Interviewer: A threonine on one helix of the target, a bacterial DUF86 domain-containing protein, is hydrogen-bonded to the backbone of three consecutive CDR3 residues in the starting nanobody.

The target sequence is: MSKDLLYLTSIGEALERITLYTMEGRAAFLASTLLQDGVIRNLIVIGEAVKNLSADLRESETTTPWKSIAGMRDVLIHDYLRVNLEQVWETVARDLPPLGLTVRSLIERQRND

The nanobody starts as: QVQLVESGGGLVQPGGSLRLSCAASGFTFSDSLMTWVRQAPGKGPEWIAVIASSGLTRRTDSTKGRFTISRDNAKNTLYLQMTSLKPEDTALYYCAKLYFVGGGDAIAYRGPGTQVTVSS

Co-folded model of the target and the binder:
């Protein structure tokens, strides 16, 4: 398995875990520190994996905000007192679905190369 | 074309068991996040269980552990094992393929469903 395929697979698995943890919706997420911790941990995993993707792969997908995704990890780790759970939910609901489609497409390309 | 076709429903007495199947085609099943959902007459959809491509599962507490989701990737088939069935389990049960992410309605595709009726 190539290094890029390894990291893309890790992103996909983290996205699946976030989906499992958010199945009950926004209100359940905001009411549960366990779900919140699970989602945040997996967002950090996604950001770390993105940092390790090759420059060639990232440049091939110019519409994906790779720098913003990687920067999310840094905020979640280093700025935990300022973590806004409403913004975390908005990231899950609005920003992750396009990433999920892109990651699936990239995994398929890497497997076929 | 994505296709999901459920089977295994029917009429069953209280306390009985059923195994629902969902045959999948038109996508890479082994990479997919899959779920079972039920809908009783006059009620909104209720998710029952979800299974990740890795085999990790999560299920609703409302069924009190009586329902178990599983998958057979070699057969492109999703299952729901239902035990100790009660009249309140009467509903249309359908499988669905989810997007990678949640946030409420994450269903990408669903099947037509199979009817489960629990009655004396």
């Amino acid at each position: 398995m190539s290094k890029d395929l390894l990291y893309l697979t890790s992103i996909g698995e983290a996205l699946e875990r976030i989906t499992l943890y958010t199945m009950e919706g926004r209100a359940a997420f905001l009411a549960s520190t366990l779900l919140q911790d699970g989602v945040i941990r997996n967002l950090i995993v996604i950001g770390e994996a993105v940092k390790n993707l090759s420059a060639d792969l990232r440049e091939s997908e110019t519409t994906t905000p790779w720098k913003s995704i990687a920067g999310m990890r840094d905020v979640l780790i280093h700025d935990y007192l300022r973590v806004n759970l409403e913004q975390v939910w908005e990231t899950v609901a609005r920003d992750l679905p396009p990433l999920g489609l892109t990651v699936r497409s990239l995994i398929e390309r890497q497997r076929n190369d | 074309q994505v296709q999901l076709v459920e089977s295994g429903g029917g009429l069953v007495q209280p306390g009985g068991s059923l195994r629902l199947s969902c045959a999948a085609s038109g996508f890479t099943f082994s990479d997919s996040l899959m779920t079972w959902v039920r809908q009783a007459p006059g009620k909104g959809p209720e998710w029952i269980a979800v299974i990740a491509s890795s085999g990790l599962t999560r299920r609703t507490d409302s069924t009190k552990g009586r329902f178990t989701i599983s998958r057979d990737n070699a057969k492109n088939t999703l299952y729901l094992q239902m035990t100790s069935l009660k009249p309140e389990d009467t509903a249309l049960y359908y499988c669905a393929k989810l997007y990678f992410v949640g946030g409420g309605d994450a269903i990408a595709y669903r099947g037509p469903g199979t009817q489960v009726t629990v009655s004396s």

How should we read the trials?

Designer: Both structures and outcomes come from a predictive model, not from measurement, so real binding may differ. Each trial is compared with the parent sequence, meaning the best design so far. Numbering runs sequentially along each chain rather than by an antibody scheme.

Interviewer: The first mutation is S53R, in CDR2, where the serine hydrogen-bonds to target Glu16 through both backbone and side chain. What happens?

Designer: Predicted affinity decreases, and Ser53 stays. The variant cannot be placed reliably on the target, so its contacts are unknown. Arginine may be too long for such a close approach.

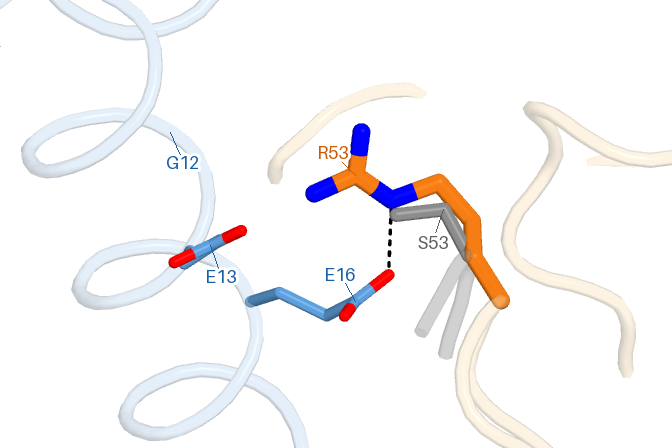
S53R beside target Gly12, Glu13 and Glu16, with the old side chain gray, the new one orange and target residues blue. Here and below, any dashes link polar atoms that lie close in one sampled model; some don't hold up in repeat predictions, and the text doesn't count them.

Interviewer: What about L98F with G102K? In CDR3, Leu98 rests against target Met23, and the Gly102 backbone bonds to that threonine, Thr19.

Designer: The pair is predicted to bind far worse and is dropped. No dependable binding arrangement emerges. Both mutations add bulk and could crowd the loop, but neither can be singled out.

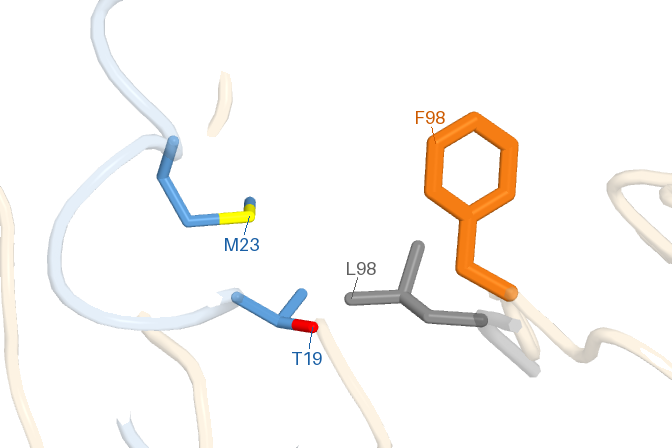
L98F, overlaid on the parent's pose, near target Thr19 and Met23.

Interviewer: Next come S54D and F100L. Ser54 grazes target Glu16, while Phe100 lies against target Leu15, Glu16, Gly100 and Arg104, its backbone bonded to Thr19.

Designer: Together they are predicted to strengthen binding, and both enter the parent sequence. Asp54 forms a salt bridge with target Arg17. Leu100 keeps the contacts with Leu15, Glu16 and Gly100, though not the others here. The new charge pair is a plausible reason, but this trial cannot divide the credit.

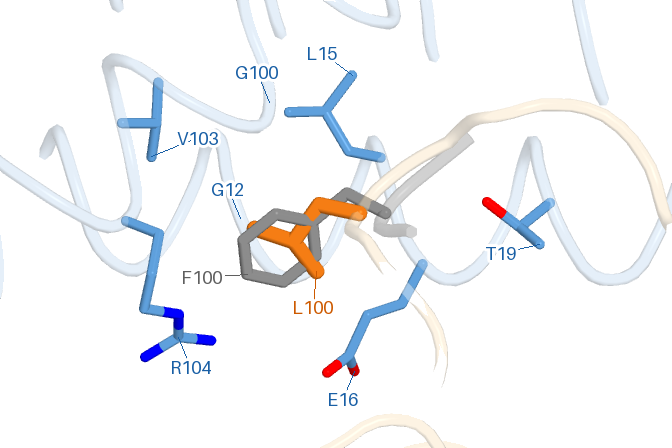
F100L among target Leu15, Glu16, Thr19, Gly100 and Arg104.

Interviewer: And T28H in CDR1, where the threonine only brushes target Arg111?

Designer: Predicted affinity is essentially unchanged, so Thr28 remains. Histidine makes only glancing contact with target Glu108 and Arg111, which suggests a position too peripheral to matter much.

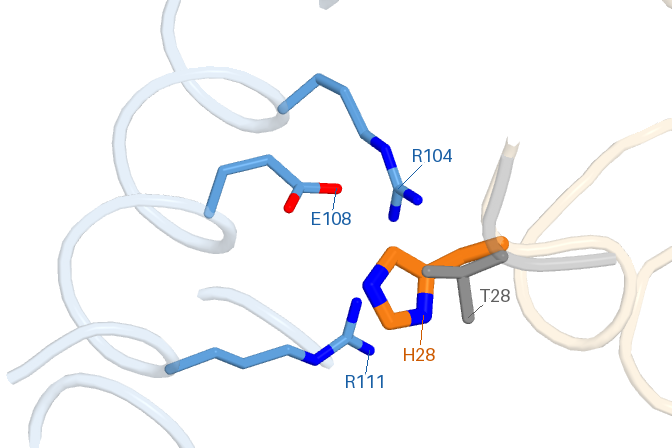
T28H near target Arg104, Glu108 and Arg111.

Interviewer: V101G removes a side chain that touches target Leu15, Val92, Leu96 and Pro97, at a position whose backbone bonds to Thr19. How does it fare?

Designer: It is predicted to boost binding and is carried forward. Gly101 keeps the Thr19 bond, and its neighbour Gly102 gains a backbone-to-backbone hydrogen bond with target Val92. Without the branched side chain, the loop can probably settle closer, which seems to outweigh the lost hydrophobic contact.

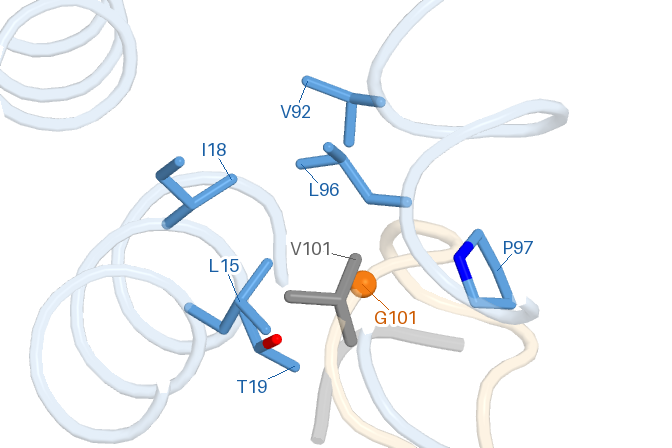
V101G among target Leu15, Thr19, Val92, Leu96 and Pro97.

Interviewer: Binder Tyr99 leans on target Leu101. What does Y99E do?

Designer: Predicted affinity increases, so Glu99 joins the parent sequence. It scarcely reaches target Thr19 and Leu101, and the contacts do not explain the gain.

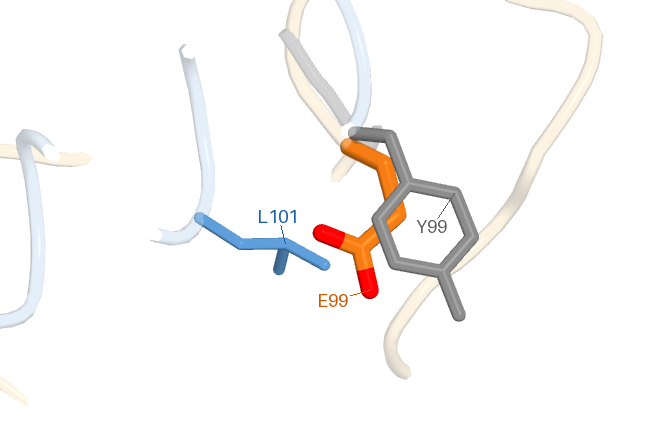
Y99E beside target Leu101.

Interviewer: Then G101R, replacing the glycine whose backbone bonds to target Thr19?

Designer: This is predicted to weaken binding greatly, and glycine stays. Arg101 keeps that bond and touches target Pro97, while binder Gly103 gains a bond to target Thr22. However, the bond between binder Gly102 and target Val92 disappears, perhaps because the side chain props the loop away.

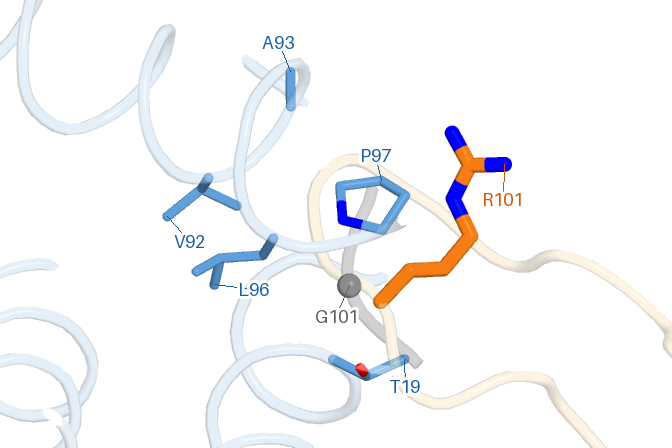
G101R near target Thr19, Val92, Ala93, Leu96 and Pro97.

Interviewer: How about R58Y with G101S? Binder Arg58 bonds to the backbone of target Leu20, lies against Leu20 and Tyr21, and forms a salt bridge with Glu24. Binder Gly101 has its Thr19 bond.

Designer: Predicted affinity decreases sharply, and neither is kept. Tyr58 touches Leu20 and Glu24, with a hydrogen bond replacing the salt bridge. Ser101 holds Thr19 and meets target Pro97, but the loop again loses its Val92 bond. Either mutation could be responsible.

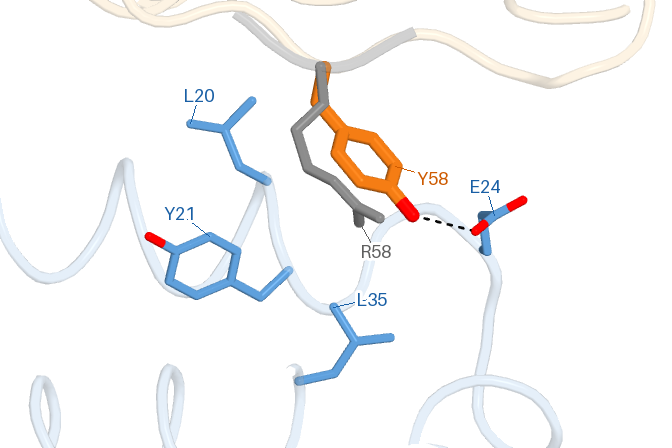
R58Y beside target Leu20, Tyr21, Glu24 and Leu35.

Interviewer: D54S restores the starting serine where the aspartate pairs with target Arg17. What follows?

Designer: The reversion is predicted to bind worse, so Asp54 stays. Serine merely skims target Glu16, and binder Leu33 loses its contact with that glutamate too. This isolates position 54 and supports the idea that the salt bridge contributes in its own right.

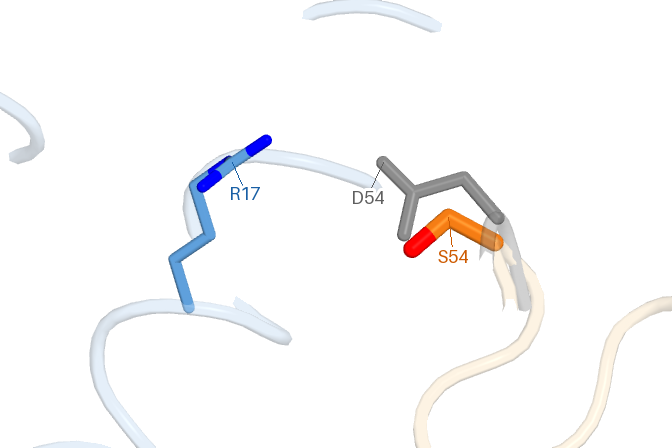
D54S beside target Arg17.

Interviewer: In the parent sequence, Leu100 nestles against target Leu15, Glu16, Gly100 and Arg104. What about L100H?

Designer: It is predicted to diminish binding severely and is discarded. Histidine retains only Leu15 and Glu16, and binder Leu33 again loses Glu16. A flat, polar ring probably fills this space less well than a hydrophobic leucine.

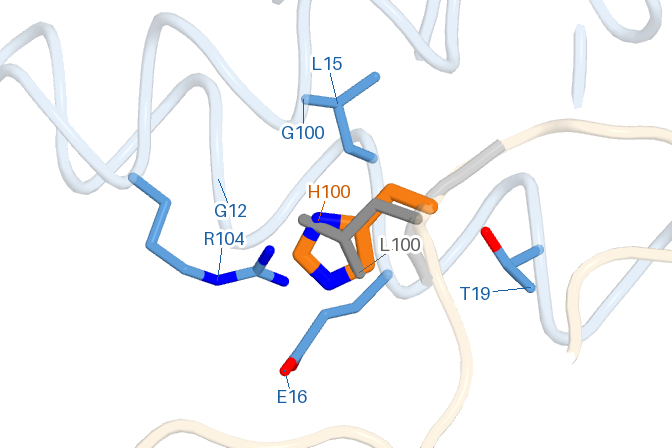
L100H among target Leu15, Glu16, Gly100 and Arg104.

Interviewer: Suppose T28S accompanies G101R. Thr28 sits at the fringe of target Glu108 and Arg111, and Gly101 bonds to target Thr19.

Designer: That variant is predicted to bind far worse, leaving the parent sequence as it is. Ser28 stays just as peripheral. Arg101 keeps Thr19 and touches target Pro97, while the loop's Val92 bond is lost. Since G101R does this alone, it is the likely cause.

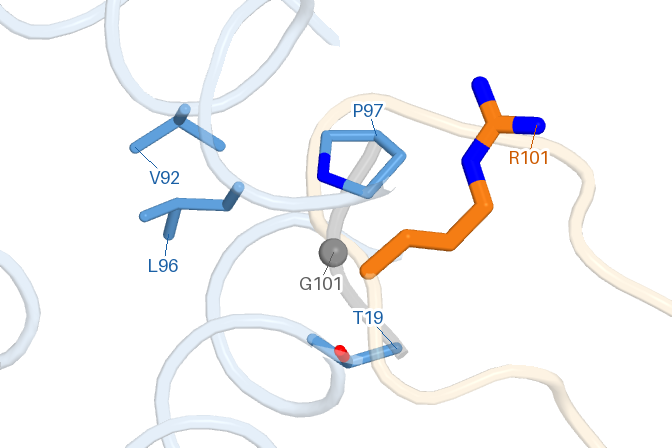
G101R beside target Thr19, Val92, Leu96 and Pro97.

Interviewer: L56F and L100Y make two leucines aromatic. Leu56 touches target Arg17 and Leu20, and Leu100 touches target Leu15, Glu16, Gly100 and Arg104. The result?

Designer: Predicted affinity decreases, and both leucines stay. The rings keep all those partners, and Phe56 even adds target Tyr21. The contacts do not account for the loss, nor can it be assigned to one mutation.

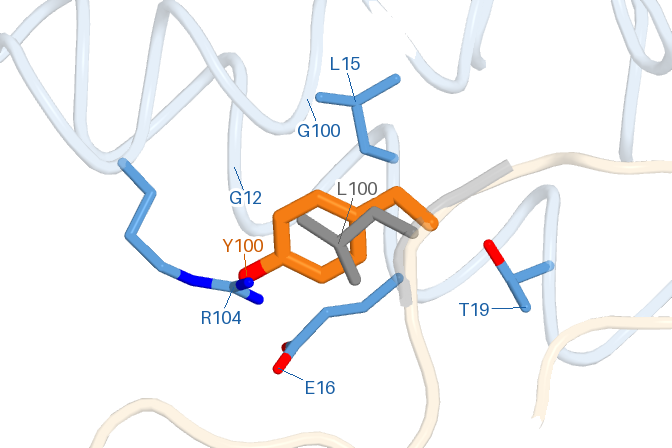
L100Y among target Leu15, Glu16, Gly100 and Arg104.

Interviewer: The binder's own Gly104 lightly touches target Thr19 and Met23. What does G104S bring?

Designer: It is predicted to weaken binding and is not retained. Serine makes only faint contact with target Thr22, Met23 and Gly25. Glycine permits backbone angles that other residues disfavor, so the cost may lie in loop shape.

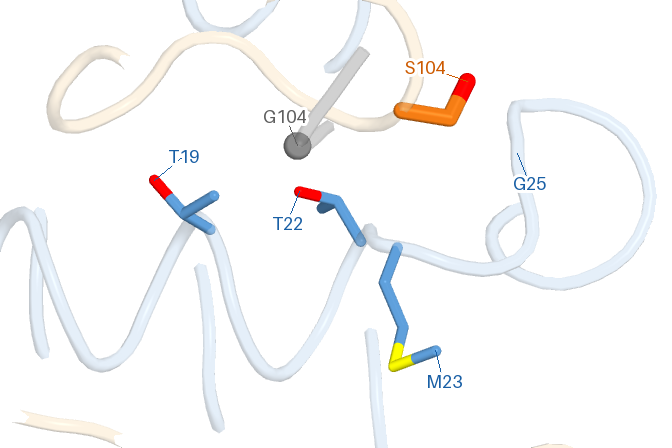
G104S near target Thr19, Thr22, Met23 and Gly25.

Interviewer: And S53A, at the serine that bonds to target Glu16 through backbone and hydroxyl?

Designer: Predicted affinity decreases steeply, so serine stays. Alanine loses both bonds and hardly meets Glu16, and binder Leu33 loses its contact there as well. The hydroxyl likely anchors this part of CDR2 to the carboxylate.

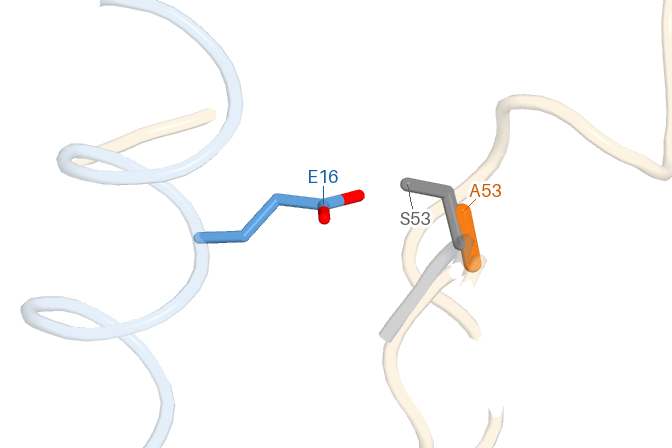
S53A beside target Glu16.

Interviewer: S53R now comes up in the current parent sequence, replacing that same Glu16-bonded serine. How does it do here?

Designer: Again it is predicted to bind worse and is dropped. Arg53 keeps the backbone bond and forms a salt bridge with Glu16, while binder Glu99 gains one with target Arg104. Yet binder Leu100 loses target Gly100 and Arg104. Making room for arginine may disturb packing that is worth more than the new charge pairs.

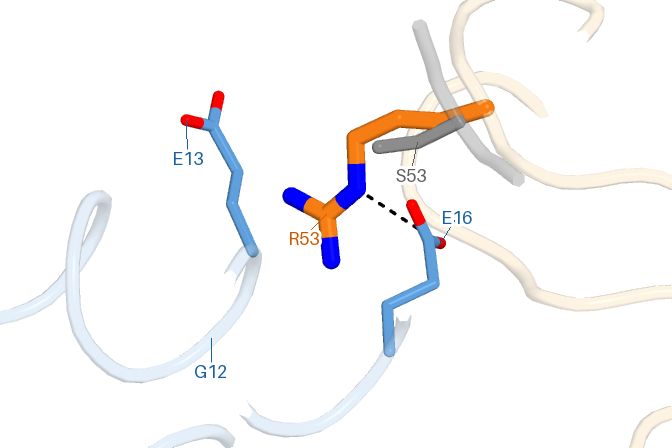
S53R near target Gly12, Glu13 and Glu16.

Interviewer: G101E puts an acidic side chain on the glycine bonded to target Thr19. What is the prediction?

Designer: It is predicted to diminish binding greatly, and glycine remains. Glu101 keeps Thr19 and touches target Pro97, and binder Gly103 bonds to target Thr22. But the Val92 bond goes, as does the contact of binder Leu98 with target Met23. Opposite charges fare alike, which points to size or backbone shape.

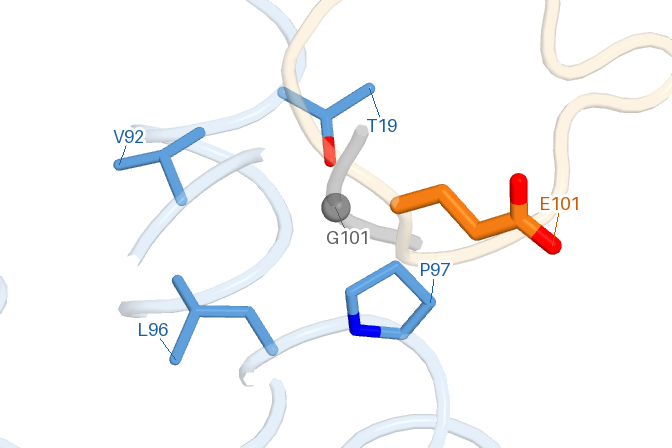
G101E near target Thr19, Val92, Leu96 and Pro97.

Interviewer: What of G101S alone, at the same Thr19-bonded position?

Designer: Even serine is predicted to bind far worse, so it is not kept. The pattern repeats: the loop holds target Thr19, gains Pro97 and Thr22, and loses its Val92 bond. Apparently even a small side chain prevents the close fit. This could also account for the result with R58Y, whose own effect remains unknown.

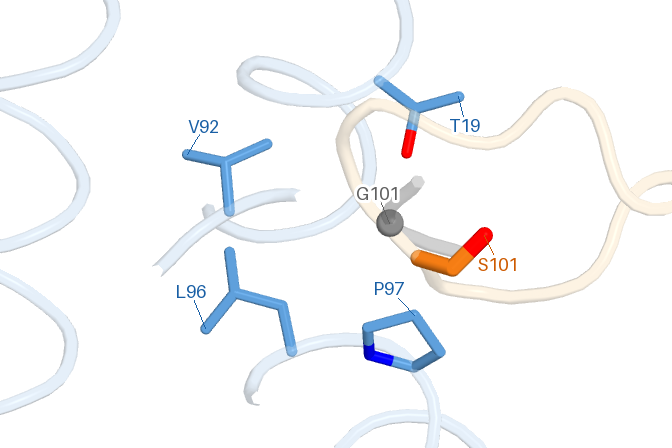
G101S near target Thr19, Val92, Leu96 and Pro97.

Interviewer: Binder Val50 sits against target Leu20 and Met23. What happens with V50T?

Designer: Predicted binding stays about level, and valine is retained. Thr50 keeps Leu20 but not Met23, and binder Leu100 loses target Gly100. Threonine's similar branched shape may be why it is tolerated.

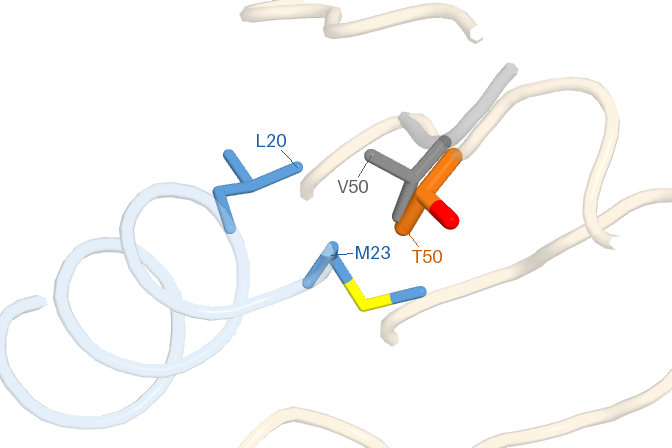
V50T beside target Leu20 and Met23.

Interviewer: Which design comes out best overall?

Designer: The one carrying S54D, Y99E, F100L and V101G. It is predicted to bind far better than the starting nanobody, and its interface is modelled with confidence.

Its sequence is: QVQLVESGGGLVQPGGSLRLSCAASGFTFSDSLMTWVRQAPGKGPEWIAVIASDGLTRRTDSTKGRFTISRDNAKNTLYLQMTSLKPEDTALYYCAKLELGGGGDAIAYRGPGTQVTVSS

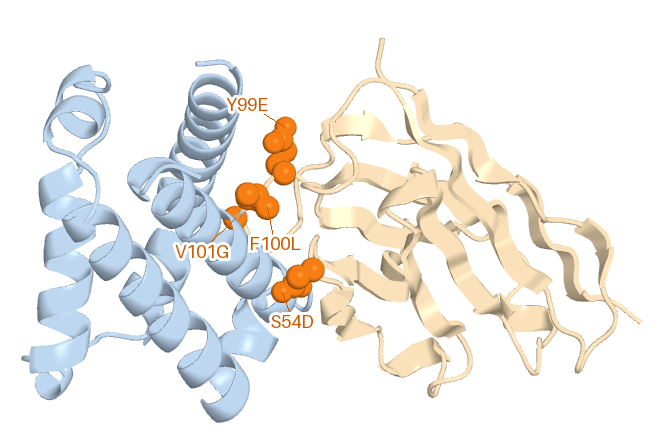
The final complex, with the target pale blue, the binder pale orange and the side chains that differ from the start as orange spheres.

Interviewer: So what does this target want from a binder?

Designer: The predictions favor a CDR3 that binds through its backbone, with Gly101 bonded to target Thr19 and Gly102 to target Val92. Glycine is preferred at binder position 101 over valine, serine, arginine and glutamate, and at 104 over serine. At binder position 100 they favor leucine, a moderately sized hydrophobic residue lying against target Leu15, Glu16, Gly100 and Arg104. Glutamate is preferred to tyrosine at 99, for unclear reasons.

In CDR2, they favor a small hydrogen-bond donor, Ser53, facing target Glu16, and an acid, Asp54, facing target Arg17. Binder Trp47, Val50, Leu56 and Leu98 cover the hydrophobic patch at target Leu20 and Met23. Binder Arg58 and Asp31 pair with target Glu24 and Arg111 respectively, though no trial isolates their worth. Binder position 28 tolerates histidine, and 50 tolerates threonine.

The predictions argue against adding a side chain at 101, putting histidine at 100, swapping Ser53 for alanine or arginine, or removing the charge at 54. They also disfavor the bulkier pairs L98F with G102K and L56F with L100Y. On this surface, extra contacts seem to count for little when they disturb the close fit of CDR3.